Target lipoprotein: MKHRYAMLLVLLLMTGCATSPQAPEPRELAMAAPPEQTLREVVGLLMEEGYVIRRADADQGRVEAVLARWPGYRVEVMVTPEGQGSRTSLTATRSGRPLPPHTLDPLLAELQRRVGLAPR

Starting nanobody: QVQLQESGGGLVQAGGSLRLSCAVSGSVSSVDFFGWYRQAPGKQREFVASISSDGRTYYRDSVKGRFTISRDNAKNTVYLQMNSLKPEDTAVYYCNAISMNPLLPEGGHNYWGQGTQVTVSS

Modelled complex:
């Protein structure tokens, strides 16, 4: 009786851990600038960093881009209103697989310097 | 219905100059960003330069000081002045235009030209 419950508990823990936290969460940063200004800075920065823009939709606050050189990162950026500023959410993949969550932190830090430090 | 047409490519000797132009025609709102990209045979397309609607510019390191991007907003046209050309600049050059608020709901956000060949001989 106790042995069977112990096996069931271990199996439940193992399956639960294996199935839930596979994909990394988006990297999110609050920005001082309003959504429209933040989105424009996202597009400009991605182009400056060598990305090809696939989509830049101001109504949805969405940018999709692919780095045109190795290692070929694919990024999706969402910009949404938050108070008087905006919230930027970045998801990135390489060859269809999620990147480690801090891989593009320098890009996000540069974005925040551009929109979080300058008024407007 | 939006079309980008590059012009100004051709064959030039090393050390020479070319000026590329790209005009946007058709039903398009203002262009938020223009870009120039290039692709040599067997290589991936690479960024060369971009310019925003407010005039901010960025260049790949290997062309800084030699190439100048500029735009004429009234004509919806972007230019690339290429000086001190090198054989490694040989590629098809593509114009890119980004409109973040397309005129039509199904309209594109990202437009490409057909490319213009630039060949730099030694």

The site combines a helical face of the target, running from Q37 to E48, with the strand from I53 to D57 and nearby loop residues. The target's V43, G44 and M47 form a nonpolar patch, bordered by its charged R40, E41, E48 and R114. The nanobody brings F33 of CDR1 and the framework residue F47 to this patch, CDR2 to the glutamates, and CDR3 to the strand. Numbering is sequential along each chain, not by an antibody scheme. The structures and binding effects described here, however plausible, are computed and have not been measured. All substitutions are in the binder, and each step is compared with the baseline, the best design up to that point.

The first step is F34→H/S50→R/M100→I. F34 has no lasting contact, S50 rests against the target's M47, and M100 lies on its L39, V43 and A56, with a backbone hydrogen bond to A58. Predicted binding is reduced. R50 forms a salt bridge with the target's E48 but also approaches its R114, while I100 keeps nonpolar contacts and loses the backbone bond. Charge repulsion and the lost bond may each offset the new bridge.

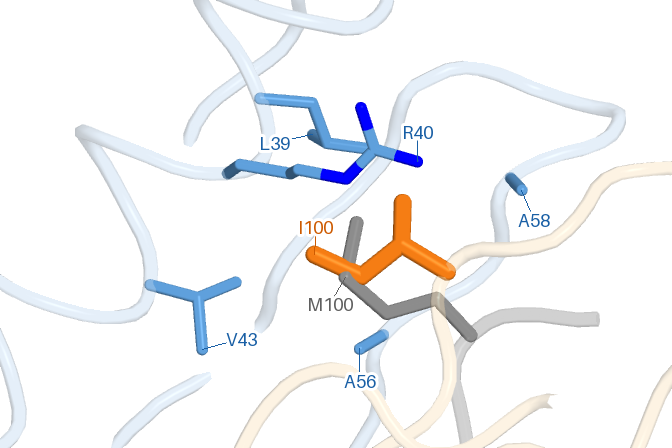
M100→I beside target L39, R40, V43, A56 and A58, with the old side chain gray, the new one orange and target residues blue. The close-ups each come from a single predicted structure, whose polar contacts are dashed; the description keeps to bonds found in a majority of the models.

Next comes S50→E/R56→W/H109→R/N110→E. Besides the contact of S50, this touches the salt bridge from R56 to the target's E41 and a hydrogen bond from N110 to the backbone of its I53; H109 has no steady partner. The set is strongly disfavored by the calculation, which finds no reliable bound arrangement. Removing a positive charge and adding a negative one near the target's glutamates is a plausible cause.

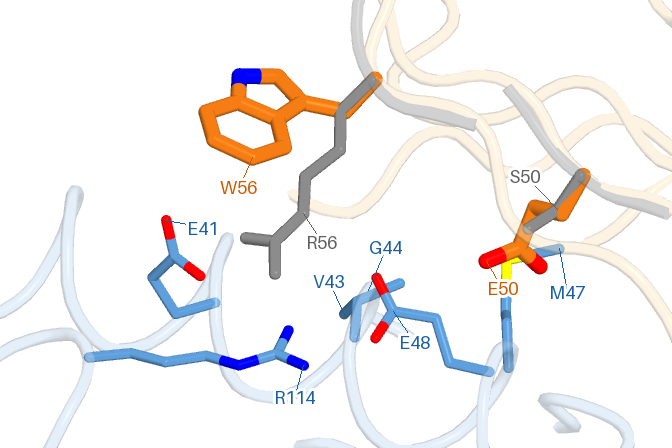
R56→W and S50→E overlaid on the earlier pose, near target E41, M47, E48 and R114.

S99→T alters a CDR3 residue that only grazes the target's A56. It is predicted to strengthen binding, and becomes part of the baseline. Threonine makes no more contact than serine, but the binder's Q44 gains a hydrogen bond to the target's W70 backbone and N101 gains one to its D59, while I98 leaves its M47. The branched side chain may act indirectly, by shaping the loop.

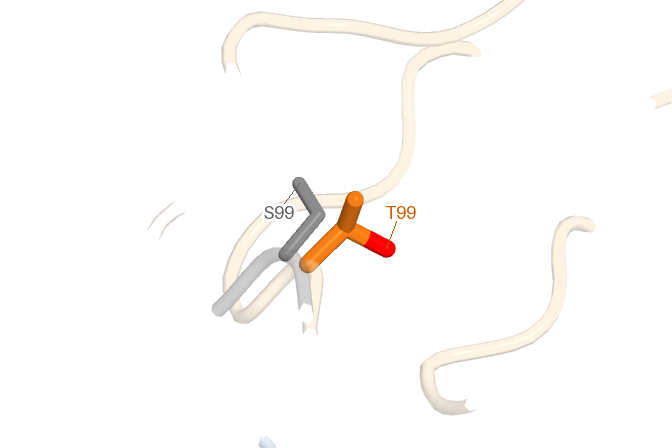
S99→T, with no target residue near enough to be drawn.

In P102→G/L104→I/H109→S, the first two positions have no steady partners, whereas H109 now lies along the target's R55, A56 and D57 and hydrogen bonds to the A56 backbone. Predicted binding is essentially unchanged. All three new residues merely brush the target, so the histidine's contacts seem dispensable in this combination. The baseline stands.

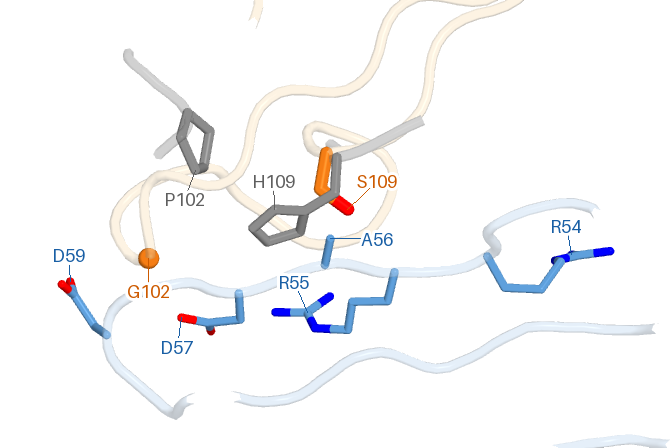
H109→S and P102→G near target R54, R55, A56, D57 and D59.

F34→W/R56→S/M100→V/H109→Q replaces a residue at the edge of the target's M47, the partner of its E41, and two CDR3 residues that grip the region around its A56. Predicted affinity is far lower. No credible complex emerges, perhaps because serine cannot keep the salt bridge and valine lacks methionine's reach.

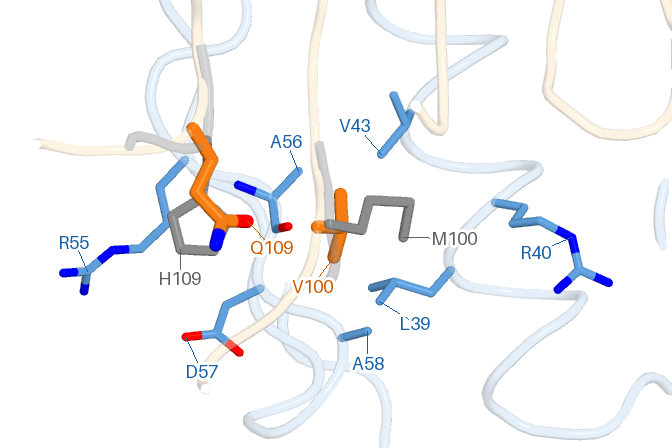
M100→V and H109→Q overlaid on the earlier pose, near target L39, V43, R55, A56 and D57.

Of the positions in V31→I/L104→I/N110→D, only N110 holds the target, through the I53 backbone. The modelled interaction gets stronger, and all three substitutions are carried forward. D110 now rests against I53 without the hydrogen bond, and neither isoleucine makes steady contact. The binder's Q44 settles against the target's W70, while N101 loses its bond to D59. These small exchanges do not clearly explain the gain.

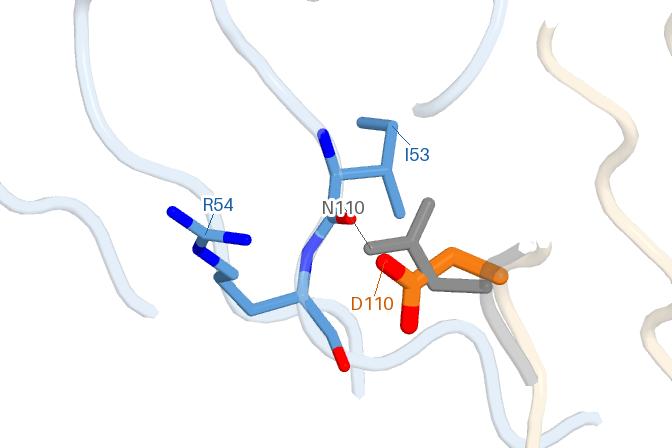
N110→D beside target I53 and R54.

F33→L/S50→G/Y58→R changes three residues on the helix: F33 covers the target's R40, V43, G44 and M47, S50 meets M47, and Y58 leans on E48. The set is predicted to weaken binding greatly, leaving no dependable pose. Target G44 has no side chain, so the helix offers a flat spot suited to an aromatic ring, and losing two rings from this face may be costly.

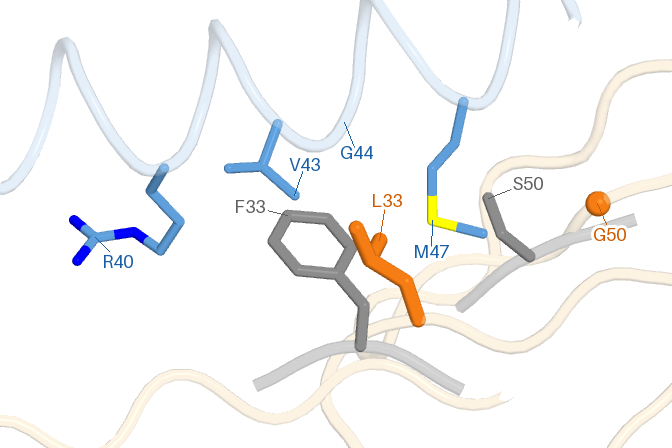
F33→L and S50→G against target R40, V43, G44 and M47.

P102→G, now taken alone, removes a proline with no steady target contact. Predicted binding is sharply reduced. The glycine skims the target's A56 and D57, and the binder's H109 loses its packing against both. Proline restricts a backbone and glycine frees it, so the loop may rearrange. Since the same substitution was part of a neutral set earlier, its effect appears to depend on the surrounding sequence.

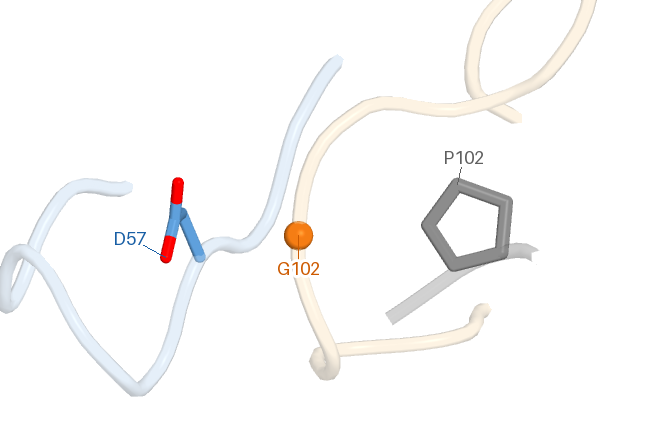
P102→G near target D57, with the old binder overlaid on the new pose.

S50→R/N96→D/N101→D alters S50 and N96, which touch the target's M47 firmly and faintly respectively, and N101, which skirts its A58 and D59. The calculation strongly disfavors the set and cannot place the binder with confidence. Two charges beside a nonpolar methionine, and an aspartate next to another aspartate, are all plausible liabilities.

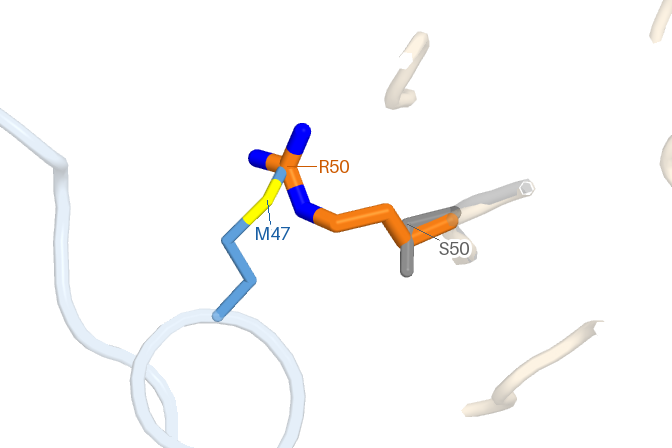
S50→R overlaid on the earlier pose, beside target M47.

F33→W/R56→Q/I98→K/H109→D involves the ring on the helix, the salt bridge to the target's E41, an isoleucine against its M47 and I53, and the histidine along its strand. The modelled interaction gets much weaker. With no trustworthy pose, the cause is uncertain, though lysine is a poor match for nonpolar neighbors and glutamine lacks arginine's charge.

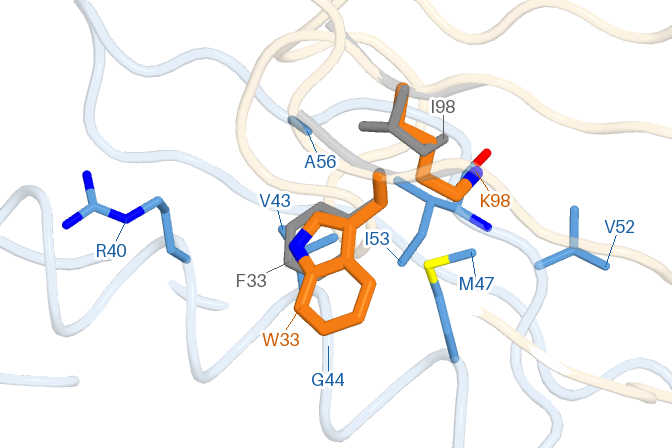
F33→W and I98→K overlaid on the earlier pose, near target V43, G44, M47 and I53.

F33→I/I98→L/T99→N/N101→V revisits the nonpolar contacts of F33 and I98, along with two CDR3 residues that lightly touch the target's A56, A58 and D59. Predicted affinity falls steeply, and the binding mode is unresolved. Isoleucine may cover the helix less well than phenylalanine, but the set also removes the threonine that helped earlier.

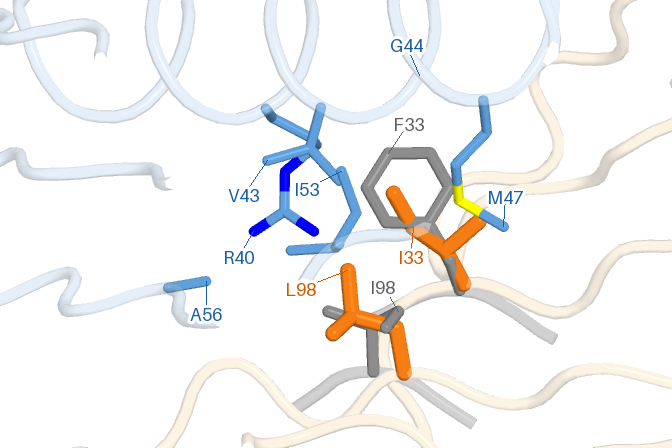
F33→I and I98→L near target R40, V43, G44, M47 and I53.

R56→Y changes only the arginine that pairs with the target's E41 and sits near its R114. This is predicted to weaken binding severely. Tyrosine finds no steady partner, and the binder's Q44 and M100 lose contact with the target's W70 and R40 respectively. The salt bridge seems to be worth much more than any relief from the nearby positive charge, which also fits the results with tryptophan, serine and glutamine here.

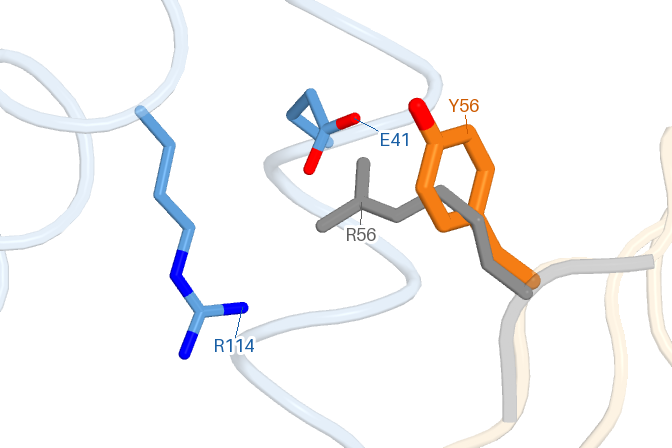
R56→Y beside target E41 and R114.

H109→D, on its own, replaces the residue lying along the target's R55 to D57. Predicted binding is greatly reduced. The aspartate forms a salt bridge with the target's R54, but the histidine's contacts and hydrogen bond vanish, and the neighboring D110 lets go of the target's I53. As serine was tolerated in an earlier set, the added charge may be pulling the loop out of register.

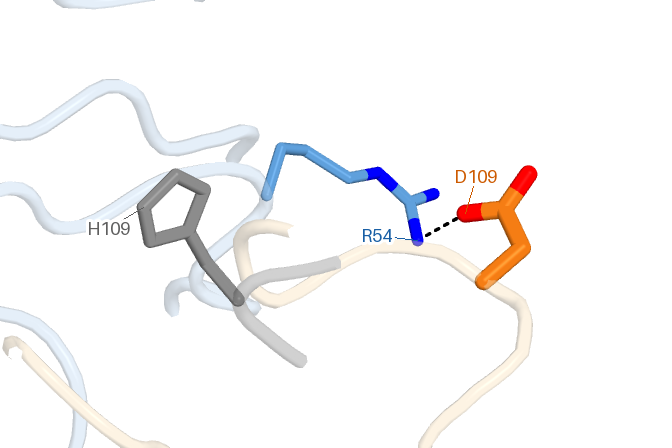
H109→D beside target R54, with the old binder overlaid on the new pose.

F34→T/I98→L/P102→G/P105→T changes a residue grazing the target's M47, another resting on its M47 and I53, and two prolines without steady partners. Predicted affinity is higher, and the set enters the baseline. The pose shifts: G102 makes a backbone hydrogen bond with the target's A56, Y58 reaches its E41, and the Y59 backbone bonds to its E48. T34, L98 and T105 make little or no contact, and the framework's Y37 and Q44 lose their hydrogen bonds to the target. Removing both prolines may let CDR3 fit the strand in a new way, although no single substitution can be credited.

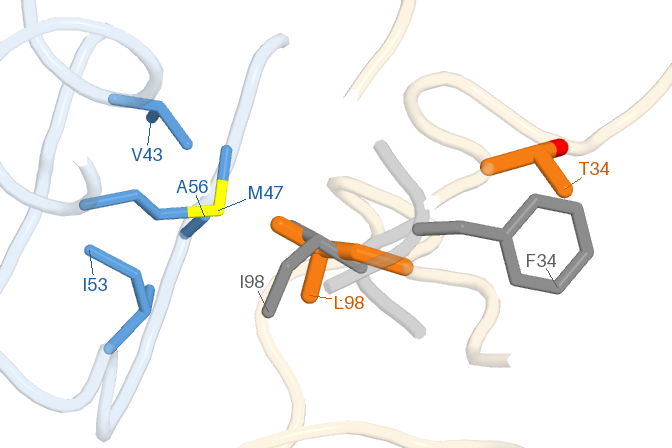
I98→L and F34→T near target V43, M47, I53 and A56.

In S52→T/Y58→D/N101→V/L103→N, S52 lies against the target's R40, and Y58 spans its E41, G44 and E48, hydrogen bonding to E41. N101 pairs with the target's A56 backbone, and L103 brushes its R54 and R55. The set is heavily disfavored by the calculation, with no convincing complex. A likely contributor is D58, which gives up the ring and puts a negative charge between two glutamates.

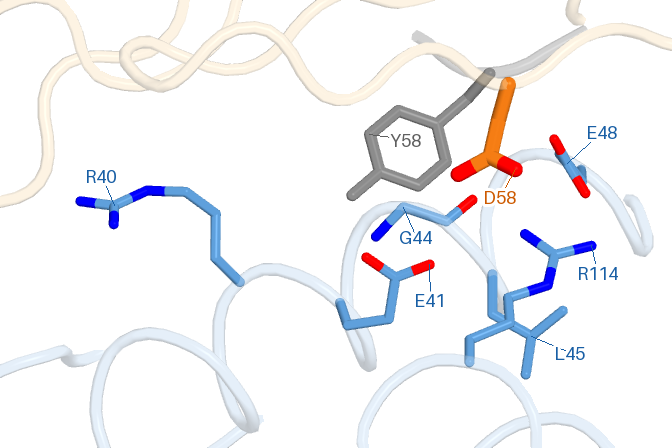
Y58→D overlaid on the earlier pose, near target E41, G44 and E48.

D54→T/Y59→L/G108→E alters a residue just reaching the target's R40, one whose backbone bonds to its E48, and one with no steady contact. Predicted binding stays about the same, so the baseline is kept. T54 rests against R40, E108 finds no partner, and L59 retains the hydrogen bond, as is reasonable for a bond made by the main chain.

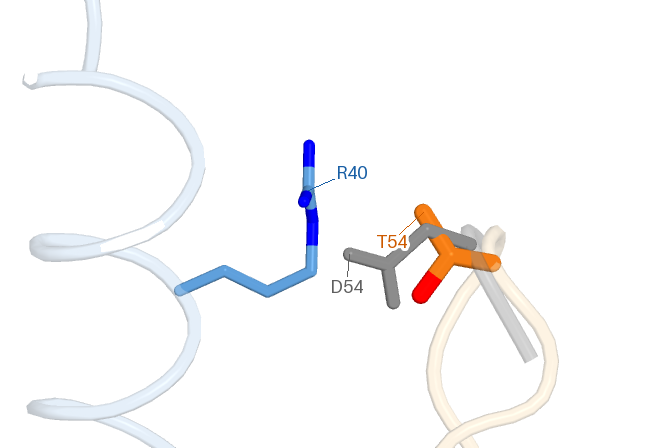
D54→T beside target R40.

G108→I puts a branched side chain at that same noncontacting CDR3 position. The modelled interaction is essentially unchanged, and the substitution is not retained. Like glutamate, isoleucine finds no steady partner, suggesting that this position lies outside the interface.

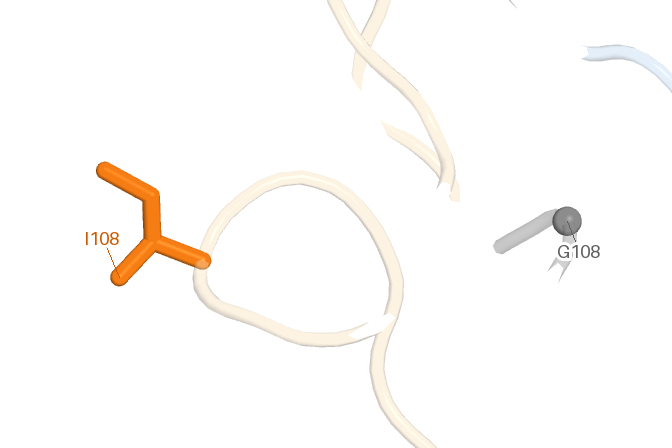
G108→I with the old binder overlaid on the new pose and no target residue near enough to be drawn.

The best design carries V31→I/F34→T/I98→L/S99→T/P102→G/L104→I/P105→T/N110→D. Its predicted binding is far stronger than that of the starting nanobody, and its interface is modelled with confidence.

Final nanobody: QVQLQESGGGLVQAGGSLRLSCAVSGSVSSIDFTGWYRQAPGKQREFVASISSDGRTYYRDSVKGRFTISRDNAKNTVYLQMNSLKPEDTAVYYCNALTMNGLITEGGHDYWGQGTQVTVSS

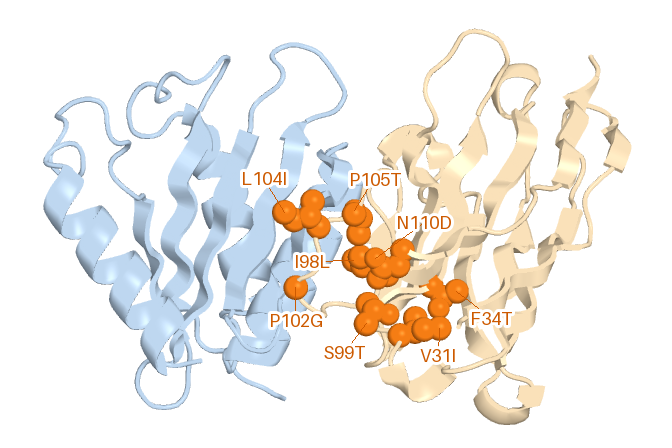
The final complex, with the target pale blue, the binder pale orange and side chains that differ from the start as orange spheres.

The predictions favor a binder that covers this helix with aromatic rings: F33 over the target's V43, G44 and M47, F47 against its M47 and E48, and Y58 between its glutamates, donating a hydrogen bond to E41. The clearest single requirement is R56, paired with the target's E41. In CDR3, they favor a long nonpolar M100 reaching the target's R40, A56 and A58, backbone hydrogen bonds from positions 100 to 102, and I104 against the target's R55. Threonine at 99 helps, apparently indirectly, while glycine at 102 is favored only together with other substitutions.

The calculations argue against removing the charge at 56 or placing aspartate at 109. Replacing F33, Y58 or M100, or putting a charge at 50, is also disfavored, though only ever in combination with other changes. A new salt bridge is no guarantee of a predicted gain, and it appears less useful here than keeping the helix covered and CDR3 aligned with the strand.